Interface mutations in a nanobody designed against CbiX

A protein surface that mixes carboxylates with nonpolar side chains poses a double problem: a binder must cover the greasy parts without stripping water from charges it cannot pair. Such a surface, formed mostly by helices and loops, is the site here on the cobalamin biosynthesis protein CbiX from Gammaproteobacteria. All structures and effects on binding described below come from computation, and none has been measured.

Target sequence: MKQLLIVAHGSRRAASNDEVRVLAEKVAQHLQLPAEQVQVAFLELALPSIETALDECFNNGIHEVSVLPYFLSSGTHVVNDVPREIAAAQEKWPDKVITMLPHIGAADTMVSLISSTYR

Starting nanobody: ELQLVESGGGLVQAGGSLTVSCAASGRTSRIIEMGWSRQAPGKERELVAVINNGGRTKYADTVKGRFTISRDNAKNTLYLQMNSLKPEDTAMYYCAAVLREPLSIVYWGQGTQVTVSG

Residues are numbered sequentially along each chain, without an antibody scheme. Mutations are always in the binder, whose variable loops are CDR1, CDR2 and CDR3. Each mutant is made from and compared with the running best, initially the starting nanobody.

I32→R with E33→H, both in CDR1, is predicted to destabilize the complex strongly. Beforehand, I32 rests against target T52 and E56, while E33 touches target L47 and hydrogen-bonds to target S49 and T52, including the serine's backbone. The mutant cannot be placed reliably, so disruption of this network is only a possible cause.

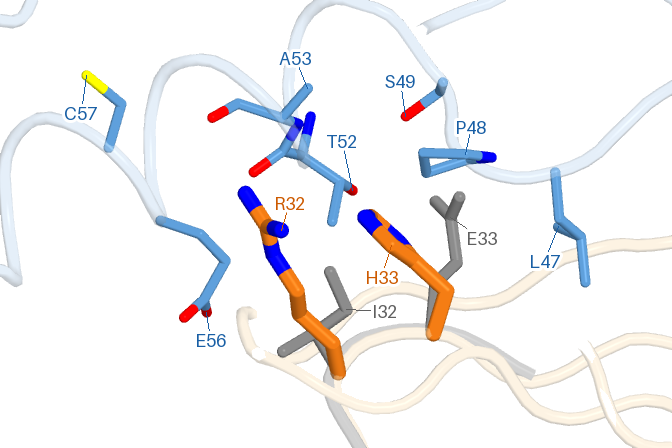
E33→H and I32→R, overlaid on the earlier pose near target S49, T52 and E56, with old side chains gray, new ones orange and target residues blue. In every panel, a dashed line is a polar contact in that particular model; the text follows the consensus of the predictions, so the two can differ.

Pairing I32→H in CDR1 with K58→N in CDR2 is also predicted to destabilize the complex greatly. The isoleucine's packing partners are target T52 and E56, whereas the lysine only grazes target L43 and E85. No dependable binding geometry emerges to show which change matters.

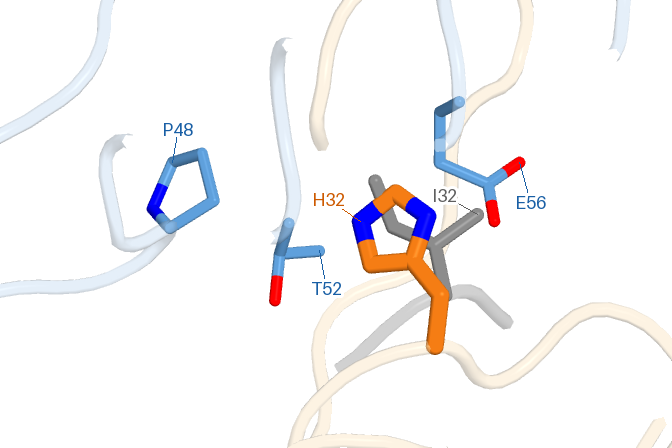
I32→H beside target P48, T52 and E56.

For M34→E in CDR1 with A96→R and R100→Y in CDR3, the prediction is a large destabilization. R100 originally lies against target E56 and N60, while M34 and A96 hardly reach target L47. These two positions usually face a nanobody's core, where charges could disturb the fold, but the mutant's placement is too uncertain to say.

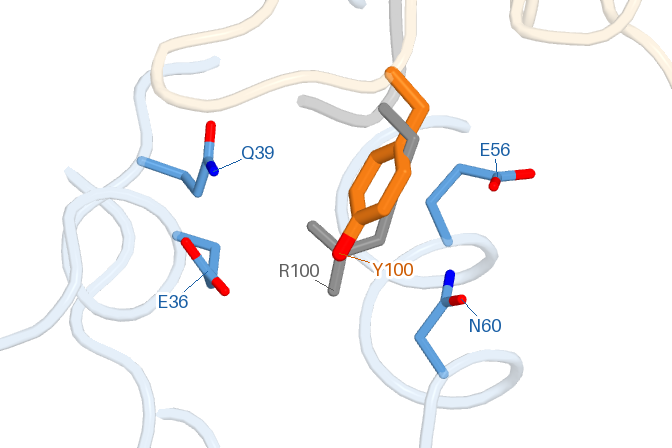
R100→Y with target E36, Q39, E56 and N60.

The CDR3 mutations A97→M, V98→R and S104→H are predicted to destabilize the complex severely. In the running best, A97 makes little contact, V98 sits on target L47 and P48, and S104 hydrogen-bonds to target E25. Arginine seems ill suited to the valine's nonpolar patch, although no trustworthy pose supports that reading.

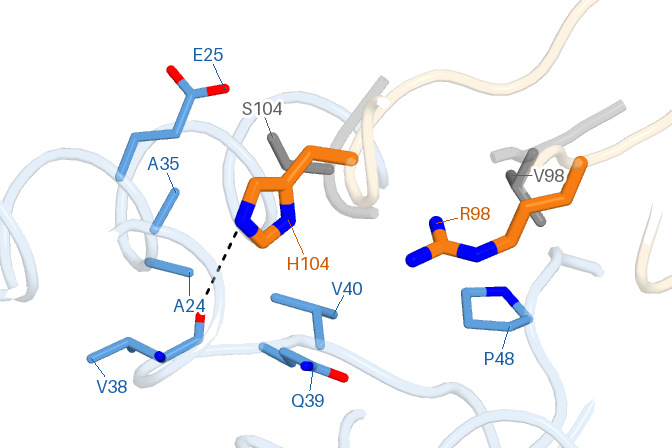
S104→H and V98→R near target E25, Q39 and P48.

Combining E33→Q in CDR1 with V50→Y and N52→D in CDR2 is predicted to destabilize the complex. Glutamine preserves the glutamate's hydrogen bonds, and tyrosine keeps the valine's contact with target L47 while reaching target S49. D52 still bonds to target T52 but brings a negative charge near target D55, a repulsion that may outweigh the added packing.

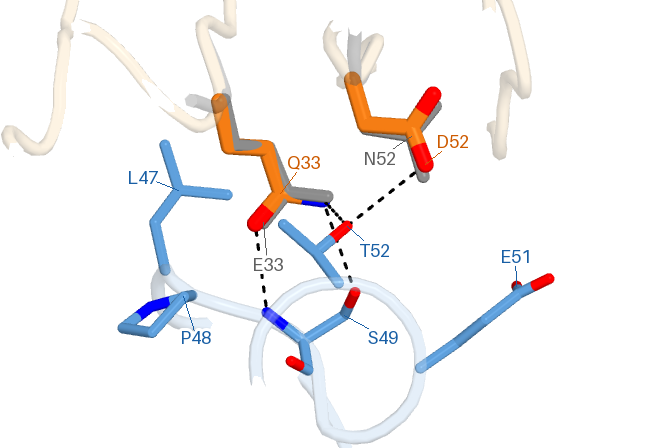
E33→Q and N52→D facing target L47, S49 and T52.

I32→L in CDR1 with V50→W and R56→S in CDR2 is predicted to stabilize the complex. Tryptophan replaces valine against target L47, which the binder's own framework L47 now also touches. Serine trades the salt bridge to target E51 for a hydrogen bond, and leucine keeps target E56 but leaves target T52. Elsewhere, R100 gains a salt bridge to target E56, and S104 releases target E25. Better burial of the target leucine is a plausible contributor. This mutant becomes the running best.

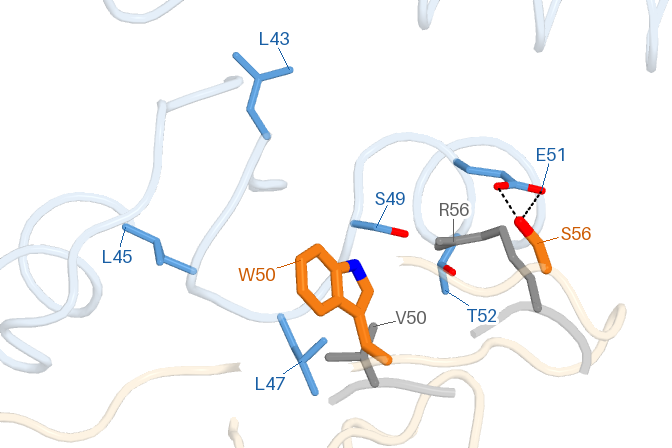
V50→W and R56→S beside target L47, S49 and E51.

With W50→V in CDR2 and L103→I and S104→T in CDR3, the complex is predicted to be destabilized. Valine still meets target L47 but offers less surface, which may matter. Residue 103 moves from target Q39 and P48 to target A35, and T104 takes up those vacated partners, whereas S104 had a backbone hydrogen bond with target R21. Framework E46 loses its salt bridge to target R12.

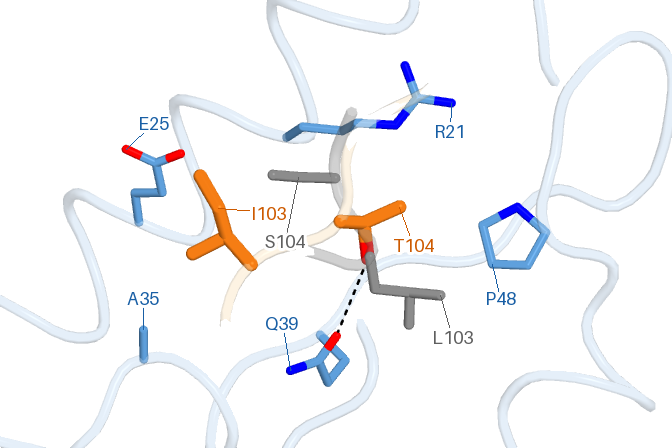
L103→I and S104→T near target A35, Q39 and P48, with the old binder overlaid on the new pose.

Destabilization is likewise predicted for L32→E in CDR1 with V98→I in CDR3. Isoleucine extends the valine's contact from target L47 to target P48, but E32 sets a carboxylate against target E56, and the salt bridge from R100 to that residue disappears. Charge repulsion is a likely explanation.

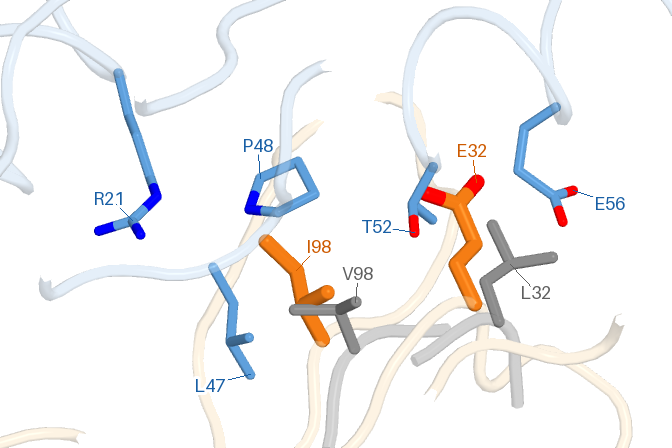
V98→I and L32→E with target L47, P48 and E56.

G35→Q, W50→Y and V98→Y, one in each CDR, are predicted to destabilize the complex markedly. Q35 presses on target L47, which glycine scarcely reached, Y98 spans target L47 and P48, and residue 50 shifts from target L47 to S49. Framework contacts with target R12, A46 and L47 are lost, suggesting that the added bulk props the partners apart.

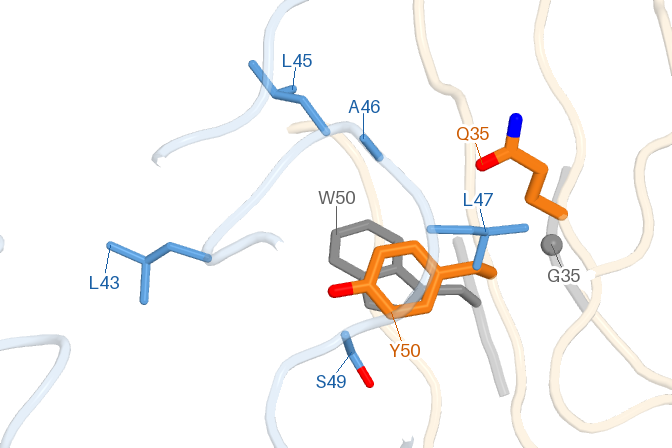
W50→Y and G35→Q around target A46, L47 and S49.

A large destabilization is computed for E33→Y in CDR1, N52→S in CDR2 and V106→M in CDR3. E33 and N52 both hydrogen-bond to target T52 in the running best, while V106 is peripheral. An aromatic ring may fit that polar cluster poorly, but the new contacts cannot be established.

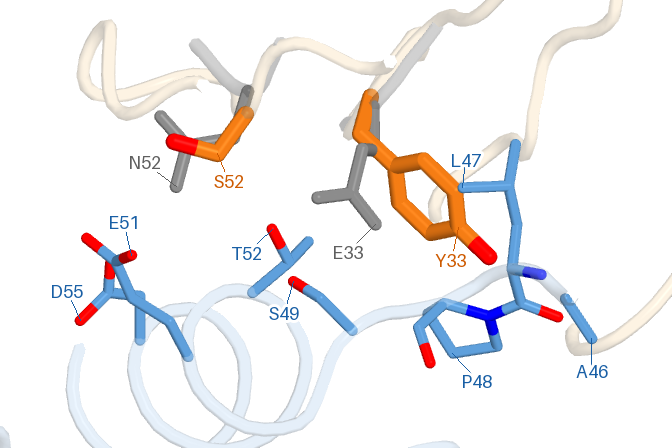
E33→Y and N52→S, overlaid on the earlier pose near target L47, S49 and T52.

L32→K and E33→Q in CDR1, together with S56→R in CDR2, are predicted to destabilize the complex. K32 adds a salt bridge to target E56, R56 replaces the hydrogen bond to target E51 with another, and Q33 keeps the glutamate's contacts. However, R100 and K58 lose their bridges to target E56 and E85, and N52 loses its bond to target T52. The new ion pairs may merely displace existing interactions.

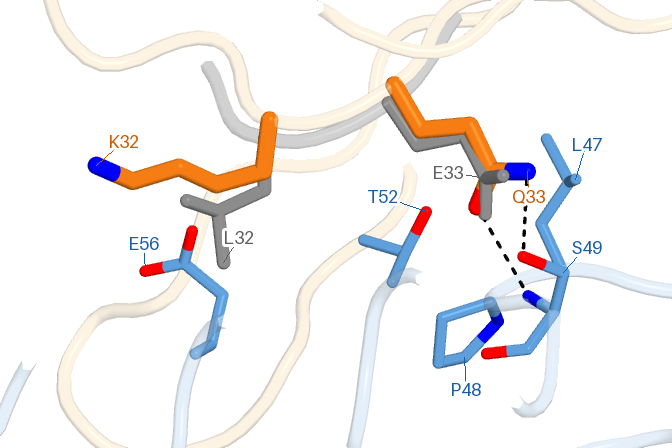
E33→Q and L32→K beside target S49, T52 and E56.

L32→I in CDR1, together with S104→W and V106→E in CDR3, is predicted to stabilize the complex. Where serine had a backbone hydrogen bond with target R21, tryptophan lies across target Q39, P48, A53 and E56. E106 turns a marginal position into a salt bridge with target R21 and a hydrogen bond to the backbone of target L47. I32 regains target T52, and K58 pairs with target E51. The broad indole contact is an attractive explanation, though it is not isolated. All three mutations carry forward.

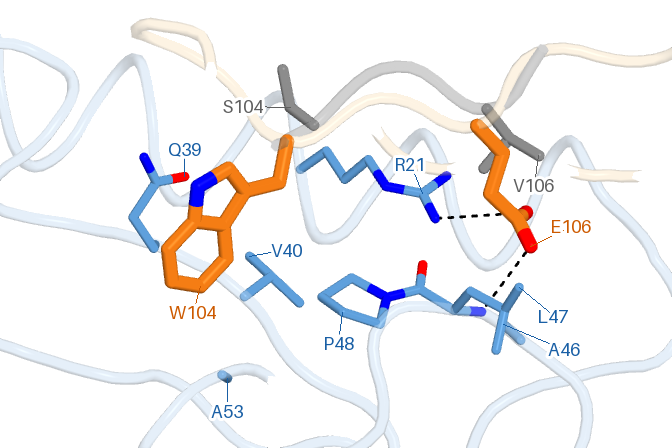
S104→W and V106→E among target R21, Q39, L47, P48 and A53.

The mutant bearing I32→W and G35→L in CDR1 and L103→I in CDR3 is predicted to destabilize the complex sharply. W32 retains the isoleucine's partners, and residue 103 moves from target E25 to A35. L35 reaches target L47, while the framework lets go of target R13, A46 and L47. Again, a side chain replacing G35 may act as a wedge.

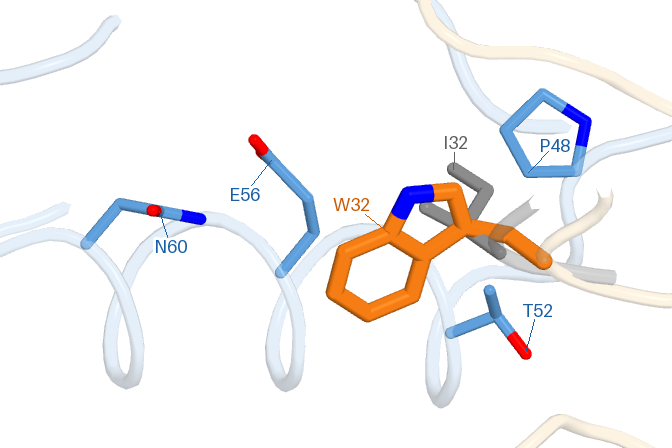
I32→W near target P48, T52, E56 and N60.

E33→L in CDR1 plus N52→H in CDR2 gives a strong predicted destabilization. Both original residues hydrogen-bond to target T52, and E33 also bonds to target S49. A leucine side chain can make none of these bonds, which may explain the result, although the mutant's docking remains unresolved.

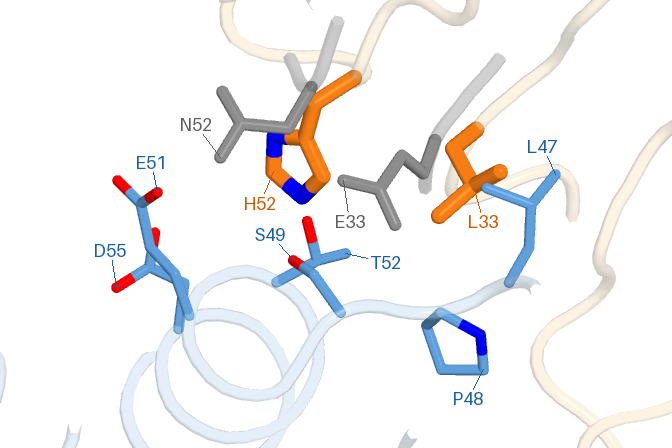
E33→L and N52→H facing target S49, T52 and D55.

R100→N plus E106→V, both in CDR3, gives a predicted stabilization. Asparagine exchanges the salt bridge to target E56 for a hydrogen bond and close packing, while valine gives up the glutamate's bonds to target R21 and L47. P102 and L103 now touch target E36, and L103 also reaches target A35. The loop may sit better overall, but the contacts at the mutated positions alone do not explain the gain. This is the new running best.

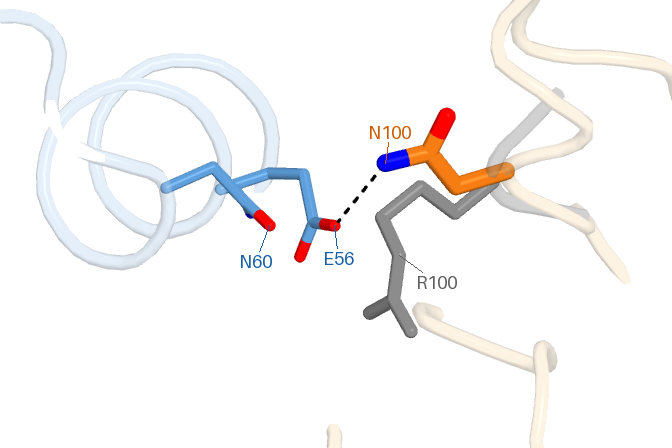
R100→N beside target E56 and N60.

In CDR1, I32→R with M34→I is predicted to destabilize the complex. Arginine forms a salt bridge with target E56 but loses the isoleucine's contact with target T52, and N100 no longer hydrogen-bonds to target E56. The two may compete for that carboxylate. Residue 34 loses its faint contact with target L47 and could also affect the fold.

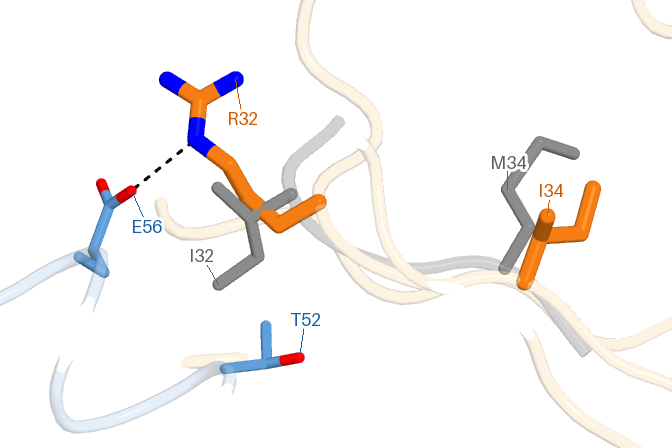
I32→R and M34→I with target T52 and E56.

E33→H in CDR1 with P102→H and W104→H in CDR3 is predicted to destabilize the complex greatly. H33 keeps much of the glutamate's network, but H102 abandons the proline's contacts with target E36 and Q39. H104 turns to target R21 and E25, leaving the tryptophan's site, which in the running best extends to target L5 and C57. Emptying that site probably costs more than the new polar contacts return.

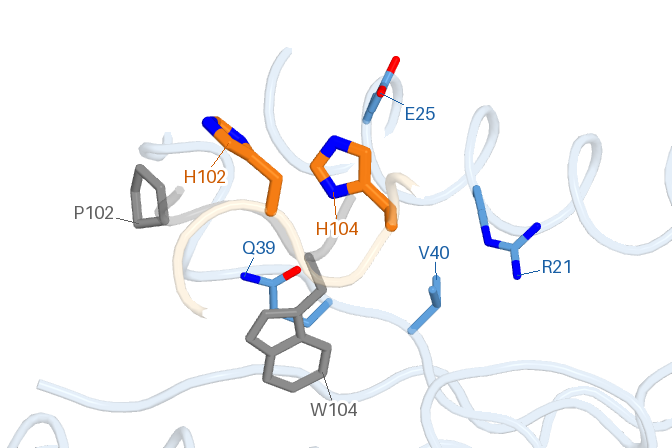
W104→H and P102→H near target R21, E25 and Q39, with the old binder overlaid on the new pose.

For I32→S and M34→L in CDR1 with N52→R in CDR2, severe destabilization is predicted. Residues 32 and 52 both lose target T52, and L34 makes no lasting contact. R52 instead bonds to target S49 and pairs with target E51, which K58 relinquishes. Packing thus appears to be lost with no net gain in ion pairs.

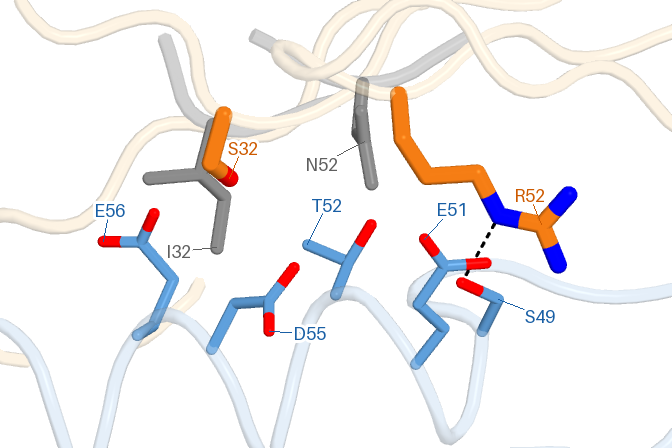
N52→R and I32→S beside target S49, E51, T52 and E56.

I32→L and G35→Y in CDR1 with L103→N in CDR3 are predicted to destabilize the complex strongly. L103 previously leans on target A35 and E36, and G35 lies just within reach of target L47. No reliable pose results. Since L32 appears in an earlier running best, crowding by tyrosine or loss of the CDR3 leucine is the likelier cause.

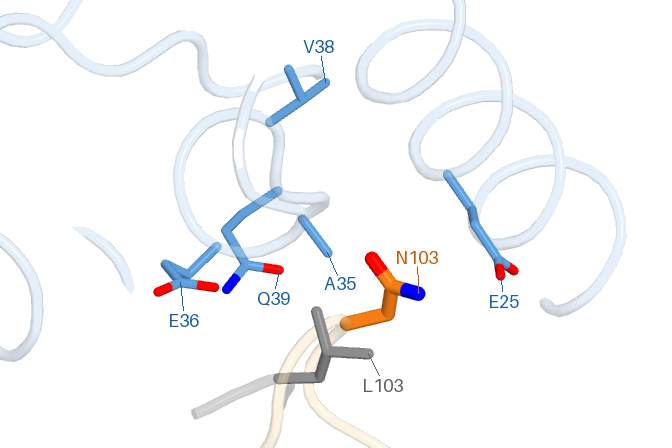
L103→N near target E25, A35, E36 and Q39.

The best design overall differs from the start by V50→W, R56→S, R100→N and S104→W, which together are predicted to stabilize the complex greatly.

Final sequence: ELQLVESGGGLVQAGGSLTVSCAASGRTSRIIEMGWSRQAPGKERELVAWINNGGSTKYADTVKGRFTISRDNAKNTLYLQMNSLKPEDTAMYYCAAVLNEPLWIVYWGQGTQVTVSG

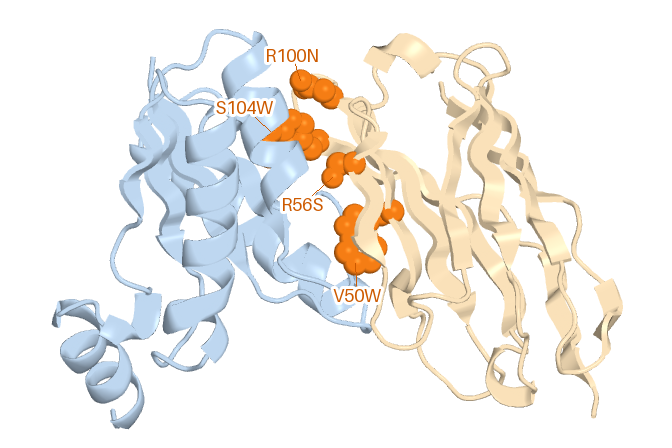
The whole final complex, with the target pale blue, the binder pale orange and side chains that differ from the start as orange spheres.

Because every mutant combines changes, preferences at single positions remain inferences. The predictions favor nonpolar cover for target L47, supplied by binder W50, V98 and framework L47, with glycine leaving room at position 35. They also favor a large aromatic side chain at binder position 104, spanning target L5, Q39, P48, A53, E56 and C57, while P102 and L103 rest on the helix bearing target E36.

Around this center, the predictions favor compact polar partners: binder E33 for target S49 and T52, N52 for target T52, S56 for target E51, and N100 for target E56. Binder K58 pairs with target E51 and E85, and an aliphatic residue suits position 32. They disfavor bulk at binder position 35, aromatic or nonpolar replacements for E33, and carboxylates at positions 32 and 52, next to the target's acidic helix. Added positive charges are also disfavored where their salt bridges come at the expense of bonds the binder already makes.